The target is a bacterial protein containing a DUF6915 domain, and the binder is an antibody Fv.

Target sequence: MAHPYHHAVSSARTFGGQPEEYLPIHNWFDQTKAHLPDVRHRALLHSSFGIFLCEQVFGATLTLATGRQVPVRLIGEQHVREDMGGEIPTVQDWLGDLPLRPWMTRGAARLSEEGT

Starting Fv: VH: EVQLQESGPSLVKPSQTLSLTCSVTGDSVTSQSWSWIRKFPGNKLEYMGYINTVGSTYYHPSLKSRISITRDTSKNQHYLQLSSVTTEDTATYYCANLYDGYWGEGTLVTVSA VL: DIVLTQSPATLSVTPGDSVSLSCRASQSIDMDLHWYQQKSHESPRLLIKYASSRESGIPSRFSGSGSGTDFTLSINSVETEDFGMYFCQQGFSRPKTFGGGTKLEIK

The two are predicted to dock like this:
Amino acid sequence: MAHPYHHAVSSARTFGGQPEEYLPIHNWFDQTKAHLPDVRHRALLHSSFGIFLCEQVFGATLTLATGRQVPVRLIGEQHVREDMGGEIPTVQDWLGDLPLRPWMTRGAARLSEEGT
Amino acid sequence: EVQLQESGPSLVKPSQTLSLTCSVTGDSVTSQSWSWIRKFPGNKLEYMGYINTVGSTYYHPSLKSRISITRDTSKNQHYLQLSSVTTEDTATYYCANLYDGYWGEGTLVTVSA
Amino acid sequence: DIVLTQSPATLSVTPGDSVSLSCRASQSIDMDLHWYQQKSHESPRLLIKYASSRESGIPSRFSGSGSGTDFTLSINSVETEDFGMYFCQQGFSRPKTFGGGTKLEIK
Repeated sequence: MAHPYHHAVSSARTFGGQPEEYLPIHNWFDQTKAHLPDVRHRALLHSSFGIFLCEQVFGATLTLATGRQVPVRLIGEQHVREDMGGEIPTVQDWLGDLPLRPWMTRGAARLSEEGT
Repeated sequence: EVQLQESGPSLVKPSQTLSLTCSVTGDSVTSQSWSWIRKFPGNKLEYMGYINTVGSTYYHPSLKSRISITRDTSKNQHYLQLSSVTTEDTATYYCANLYDGYWGEGTLVTVSA
Repeated sequence: DIVLTQSPATLSVTPGDSVSLSCRASQSIDMDLHWYQQKSHESPRLLIKYASSRESGIPSRFSGSGSGTDFTLSINSVETEDFGMYFCQQGFSRPKTFGGGTKLEIK
């Protein structure tokens, strides 16, 4: 899906309120489009870790205009499930076949040596 | 729109591997996550595991040593293998996407000597 | 594993009665509780997602409520097609689990 409004409609249908109340969260998940040219941008935030970050940014609950509180985790999960076919990938799922490269270990080797 | 159909043998001997196929029509097997659920005699449902859209799997811890879920994108199918079966594995097996509520018709597998 | 306890195990009613089915979780699962119906010789059918959100095509006589640990499926004026098994299912924590079911049967 190319527009986060459909996720906002889904959230309003499931949890109440109006789609506009959910747009900031759904736009946040899709902001990564500016950083990758295709659907692979989802590797950045469409994961259980992305949902954790979403809670750090927006807090634990979204308070609707009616006063109803909706867990941000559930809104984030809905976004990712809708885009990823029903289950939430982990970061490890996305990294899958990404080989470990020597440049990835800079600083980590120094920390290991210092901790020894 | 999306349709799921389980297939495979209805009778399996103890210690053998139970192998089931789920054929997906109306969507690509890679566009959704697919789960296997089984219903025991007595109406107890057990979630067995899934394969997600990126191809990674999750398995119920009690089955982890015996279960494999895979897929074949060219055939638009996904598969359940359960090794070392006993009579306690007798159940109706369903493939499903729980989030969207798509379920196959189910297939009864009896494990009997 | 999160245990879902459904009660009663069997509910015998006459068509037209209104009923409530209970599902209790062994720990808080927020609103991550879903209800299924399974009639004889059919696959499970999703009725309610997230405690109270009725799925498209599900009659309005079905409603869900609750959060945390205590959840209720209500059927207002039971119809003959409603008899069968009802299961709750949690998606809060892996592994996903189902309740033991409530059989709704004709009195």

The site is largely helical and rich in charge. The light chain meets a patch around T14, F15, R73 and L74, while the heavy chain covers the loop from G85 to E87 and the helical residues nearby. Binder residues carry H: or L: for their chain, and target residues have no prefix. Numbering runs sequentially along each chain, not by an antibody scheme.

Every structure and binding outcome here is predicted by modelling, not measured. Each candidate is built on and compared with the reference, the best design so far, which begins as the starting Fv.

## Candidate 1: L:K96H

With L:K96H, the modelled interface deteriorates sharply. The CDR-L3 lysine forms a salt bridge with E87, despite lying near the positive R81. Histidine, shorter and mostly neutral, only grazes E87, and contacts with G85, M84 and P71 also fade elsewhere. The salt bridge probably outweighs any repulsion from R81.

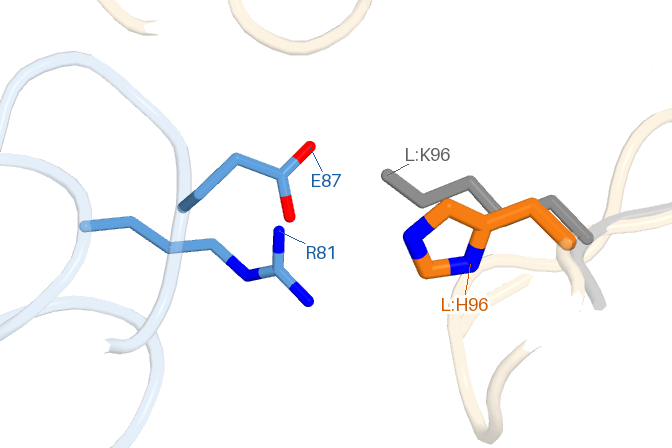
L:K96H near R81 and E87, with the old side chain gray, the new one orange and target residues blue. These views use one predicted model apiece and draw its polar contacts as dashes; a bond that most other predictions lack is treated as absent in the text.

## Candidate 2: H:T53P

H:T53P makes the modelled interface much worse. This CDR-H2 threonine rests against M84 and hydrogen-bonds to its backbone, whereas the proline version has no reliable placement on the target. Proline cannot donate a hydrogen bond and may also distort the loop.

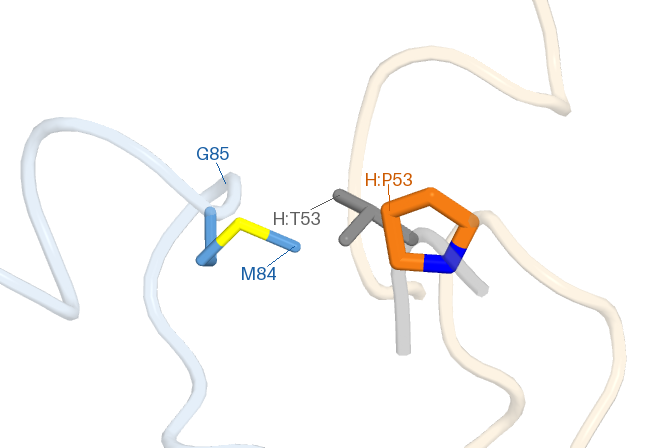
H:T53P beside M84 and G85.

## Candidate 3: H:N97G

A steep deterioration of the modelled interface follows H:N97G. The CDR-H3 asparagine hydrogen-bonds to the backbone of G85. With glycine, the binding arrangement becomes uncertain, plausibly because that bond is gone and the loop is more flexible.

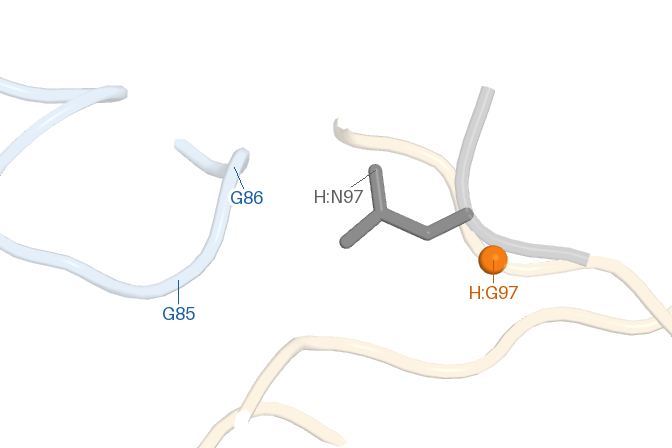
H:N97G beside G85 and G86.

## Candidate 4: H:Y99R

For H:Y99R, the modelled interface deteriorates greatly. The CDR-H3 tyrosine lies against R81, E82 and G86, and no dependable complex emerges once it is replaced. Arginine could in principle pair with E82, but it lacks the broad ring and may be repelled by R81.

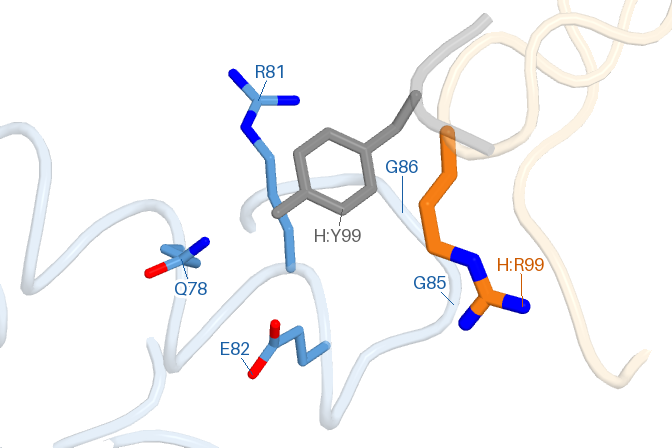
H:Y99R among Q78, R81, E82, G85 and G86.

## Candidate 5: H:Q32L + L:R94K

The modelled interface improves with H:Q32L + L:R94K. In CDR-H1, leucine settles against G85, which glutamine only brushed, although the H:S33 side chain loses its hydrogen bond to that residue. Neither arginine nor lysine at L:94, in CDR-L3, holds a consistent target contact. Closer packing on the glycine is a plausible cause, but the swaps arrive together, so neither can take the credit. Both enter the reference.

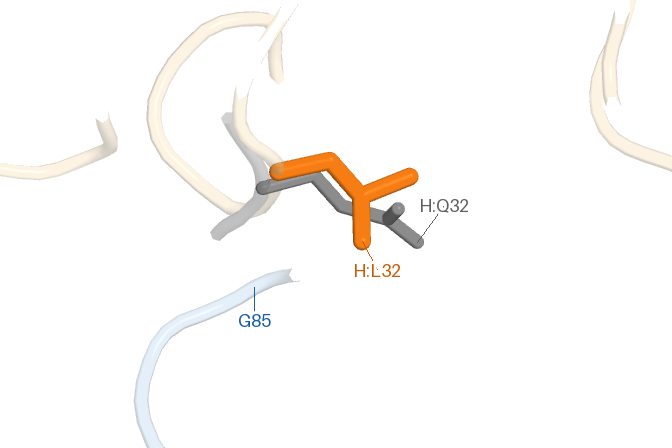
H:Q32L next to G85.

## Candidate 6: H:S35N

H:S35N leaves the modelled interface essentially unchanged. Both serine and asparagine at this CDR-H1 position make only glancing contact with E87, so the larger polar group seems to add nothing. The reference keeps serine.

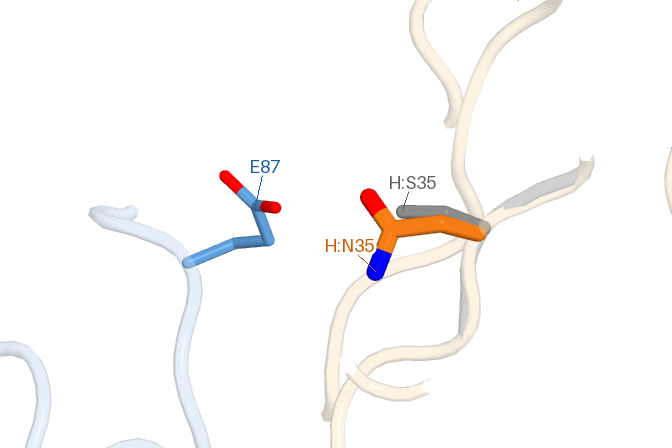
H:S35N near E87.

## Candidate 7: L:D32S

The modelled interface holds steady under L:D32S. The CDR-L1 aspartate forms a salt bridge with R73 and contacts L74, but sits near the negative E77. Serine just skims R73 and L74, and L:D30 loses contact with P71. Lost attraction and relieved repulsion may roughly cancel. Aspartate stays.

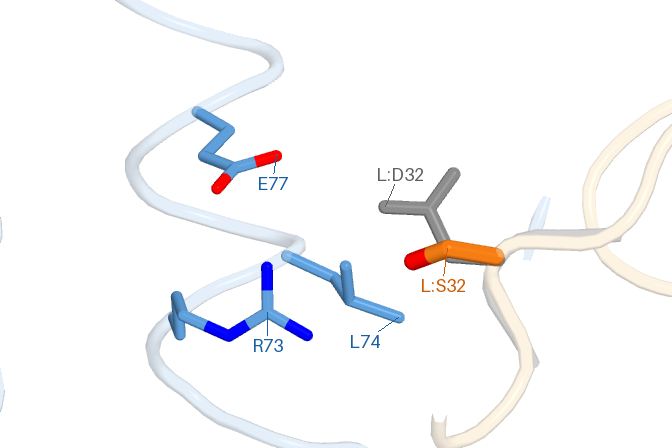
L:D32S among R73, L74 and E77.

## Candidate 8: L:F92R

L:F92R has little effect on the modelled interface. Like the CDR-L3 phenylalanine, arginine lies against R73, though it brings a like charge. The salt bridge from L:D32 to R73 disappears, as do contacts from L:D30 to P71 and L:Y50 to L74. These losses do not explain the even result. The swap is not kept.

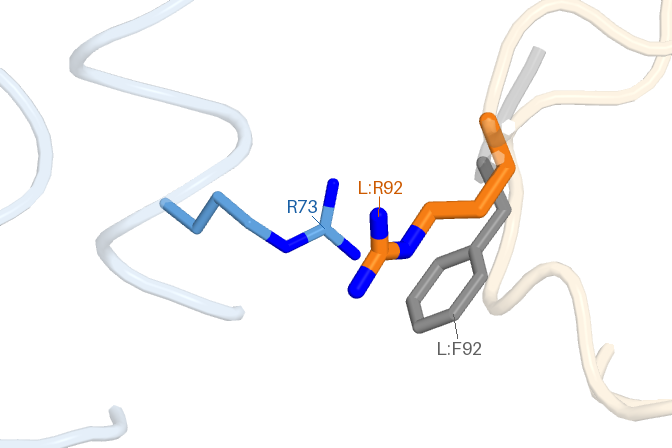
L:F92R beside R73.

## Candidate 9: H:D100Y

With H:D100Y, the modelled interface improves. The CDR-H3 aspartate has no lasting contact with the target, while tyrosine lightly touches R81, E82, G85 and G86. Such faint contacts are an incomplete explanation, and removing a negative charge near E82 may also help. This candidate becomes the reference.

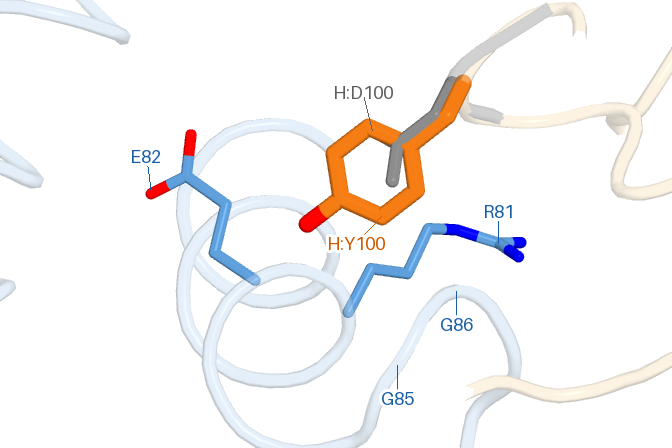
H:D100Y near R81, E82, G85 and G86.

## Candidate 10: H:S33R

H:S33R causes the modelled interface to deteriorate severely. The CDR-H1 serine sits against E87 and shares a backbone-to-backbone hydrogen bond with G85. With arginine, the Fv finds no convincing position. Its charge complements E87, but there is probably no room for so long a side chain where the backbones meet.

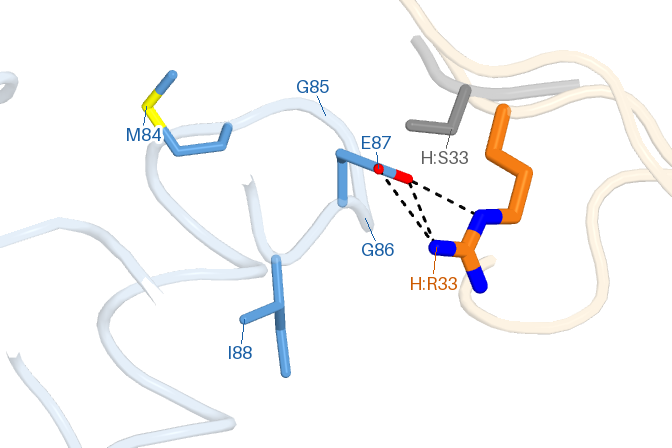
H:S33R beside the target stretch from M84 to I88.

## Candidate 11: L:M31I

After L:M31I, the modelled interface is about as good as before. The CDR-L1 methionine nestles against F15, P71 and L74. Isoleucine keeps F15 and L74 but loses P71, suggesting that this hydrophobic patch accepts more than one nonpolar shape. Methionine remains.

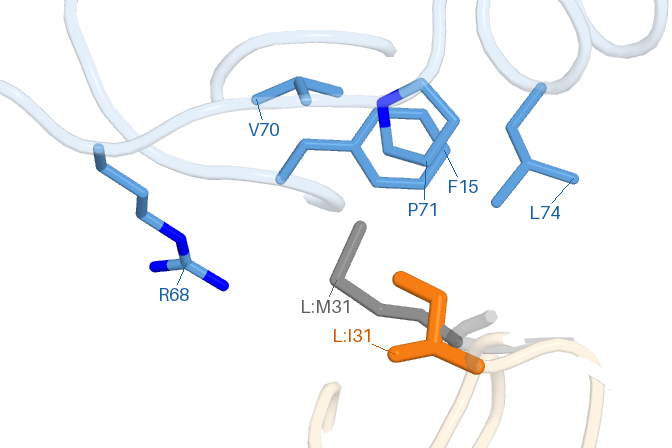
L:M31I with F15, R68, V70, P71 and L74.

## Candidate 12: H:V54L

H:V54L improves the modelled interface. Valine in CDR-H2 contacts only D93, whereas the longer leucine also reaches M84, P89 and W94. Covering these nonpolar side chains is the likely source of the gain. The swap joins the reference.

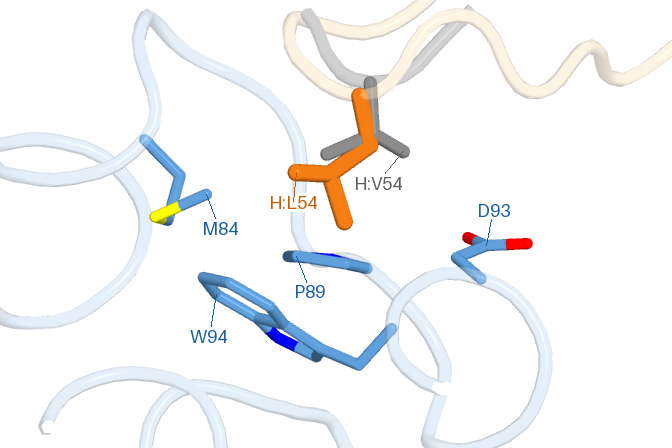
H:V54L among M84, P89, D93 and W94.

## Candidate 13: H:S33A

The modelled interface scarcely shifts with H:S33A. Alanine preserves both the backbone hydrogen bond with G85 and the contact with E87. Taken with the arginine result, this suggests that small size matters here more than the hydroxyl. Serine is retained.

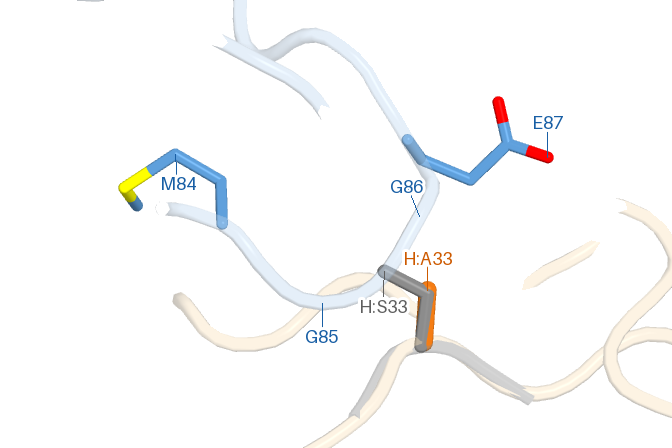
H:S33A beside M84, G85, G86 and E87.

## Candidate 14: H:Y50D + L:F92A

H:Y50D + L:F92A brings no clear change in the modelled interface. In CDR-H2, aspartate still contacts E87 as tyrosine did, but sets negative charge against negative charge. Alanine at L:92 gives up most of the contact with R73. Meanwhile, L:K94 gains a salt bridge with E87, and H:S33 gains hydrogen bonds to the backbones of G85 and E87. These may offset the losses, though the swaps cannot be judged separately. Neither is carried forward.

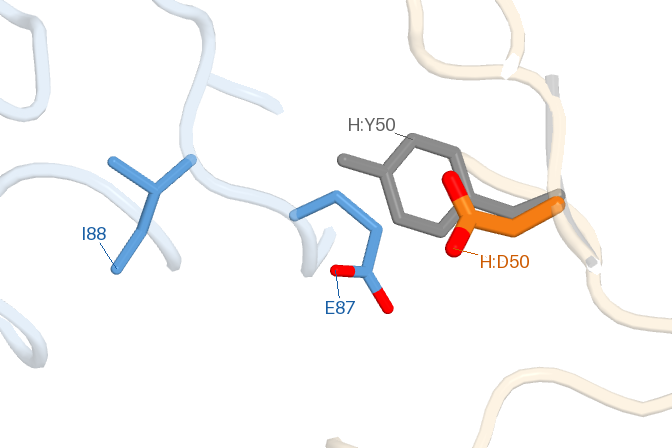
H:Y50D near E87 and I88.

## Candidate 15: L:E55M

With L:E55M, the modelled interface stays level. The CDR-L2 glutamate only brushes R13, and methionine has no persistent target contact, so this position appears peripheral. The salt bridge from L:D32 to R73, absent in the current reference, returns without evident benefit. The reference stands.

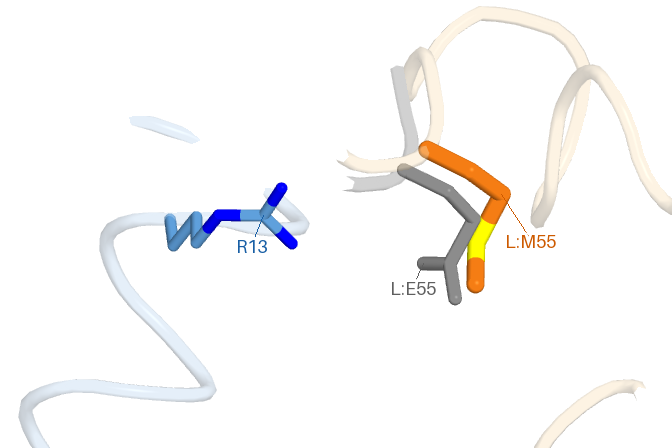
L:E55M near R13.

## What the predictions favor

The best design is candidate 12, which carries H:Q32L + H:V54L + H:D100Y + L:R94K. Its modelled interface is confidently placed and far better than that of the starting Fv.

Final Fv: VH: EVQLQESGPSLVKPSQTLSLTCSVTGDSVTSLSWSWIRKFPGNKLEYMGYINTLGSTYYHPSLKSRISITRDTSKNQHYLQLSSVTTEDTATYYCANLYYGYWGEGTLVTVSA VL: DIVLTQSPATLSVTPGDSVSLSCRASQSIDMDLHWYQQKSHESPRLLIKYASSRESGIPSRFSGSGSGTDFTLSINSVETEDFGMYFCQQGFSKPKTFGGGTKLEIK

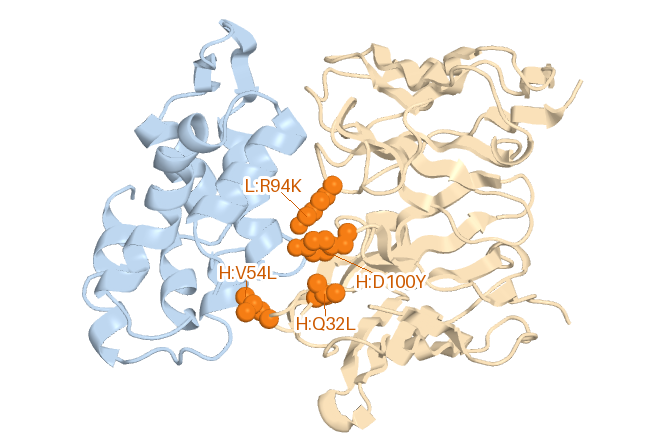
The final complex, with the target pale blue, the binder pale orange and side chains that differ from the start as orange spheres.

The predictions favor a close grip on the target from M84 to E87. That means a hydrogen-bonding threonine at H:53 and asparagine at H:97 for the target's backbone, a small residue at H:33, tyrosine at H:99 against R81 and E82, and lysine at L:96 to pair with E87. H:N52 and H:S56 add hydrogen bonds to D93, though neither is varied here.

Around this core, they favor larger uncharged side chains: leucine at H:54 to reach M84, P89 and W94, and tyrosine in place of aspartate at H:100. Leucine at H:32 is supported only together with lysine at L:94. The light-chain contacts around F15, R73 and L74 look more forgiving, with either methionine or isoleucine serving at L:31.

The swaps to avoid are those that crowd H:33 or give up the core's hydrogen bonds, ring packing or salt bridge. A nearby acidic residue is not reason enough to add arginine, which is predicted to do badly at both H:33 and H:99.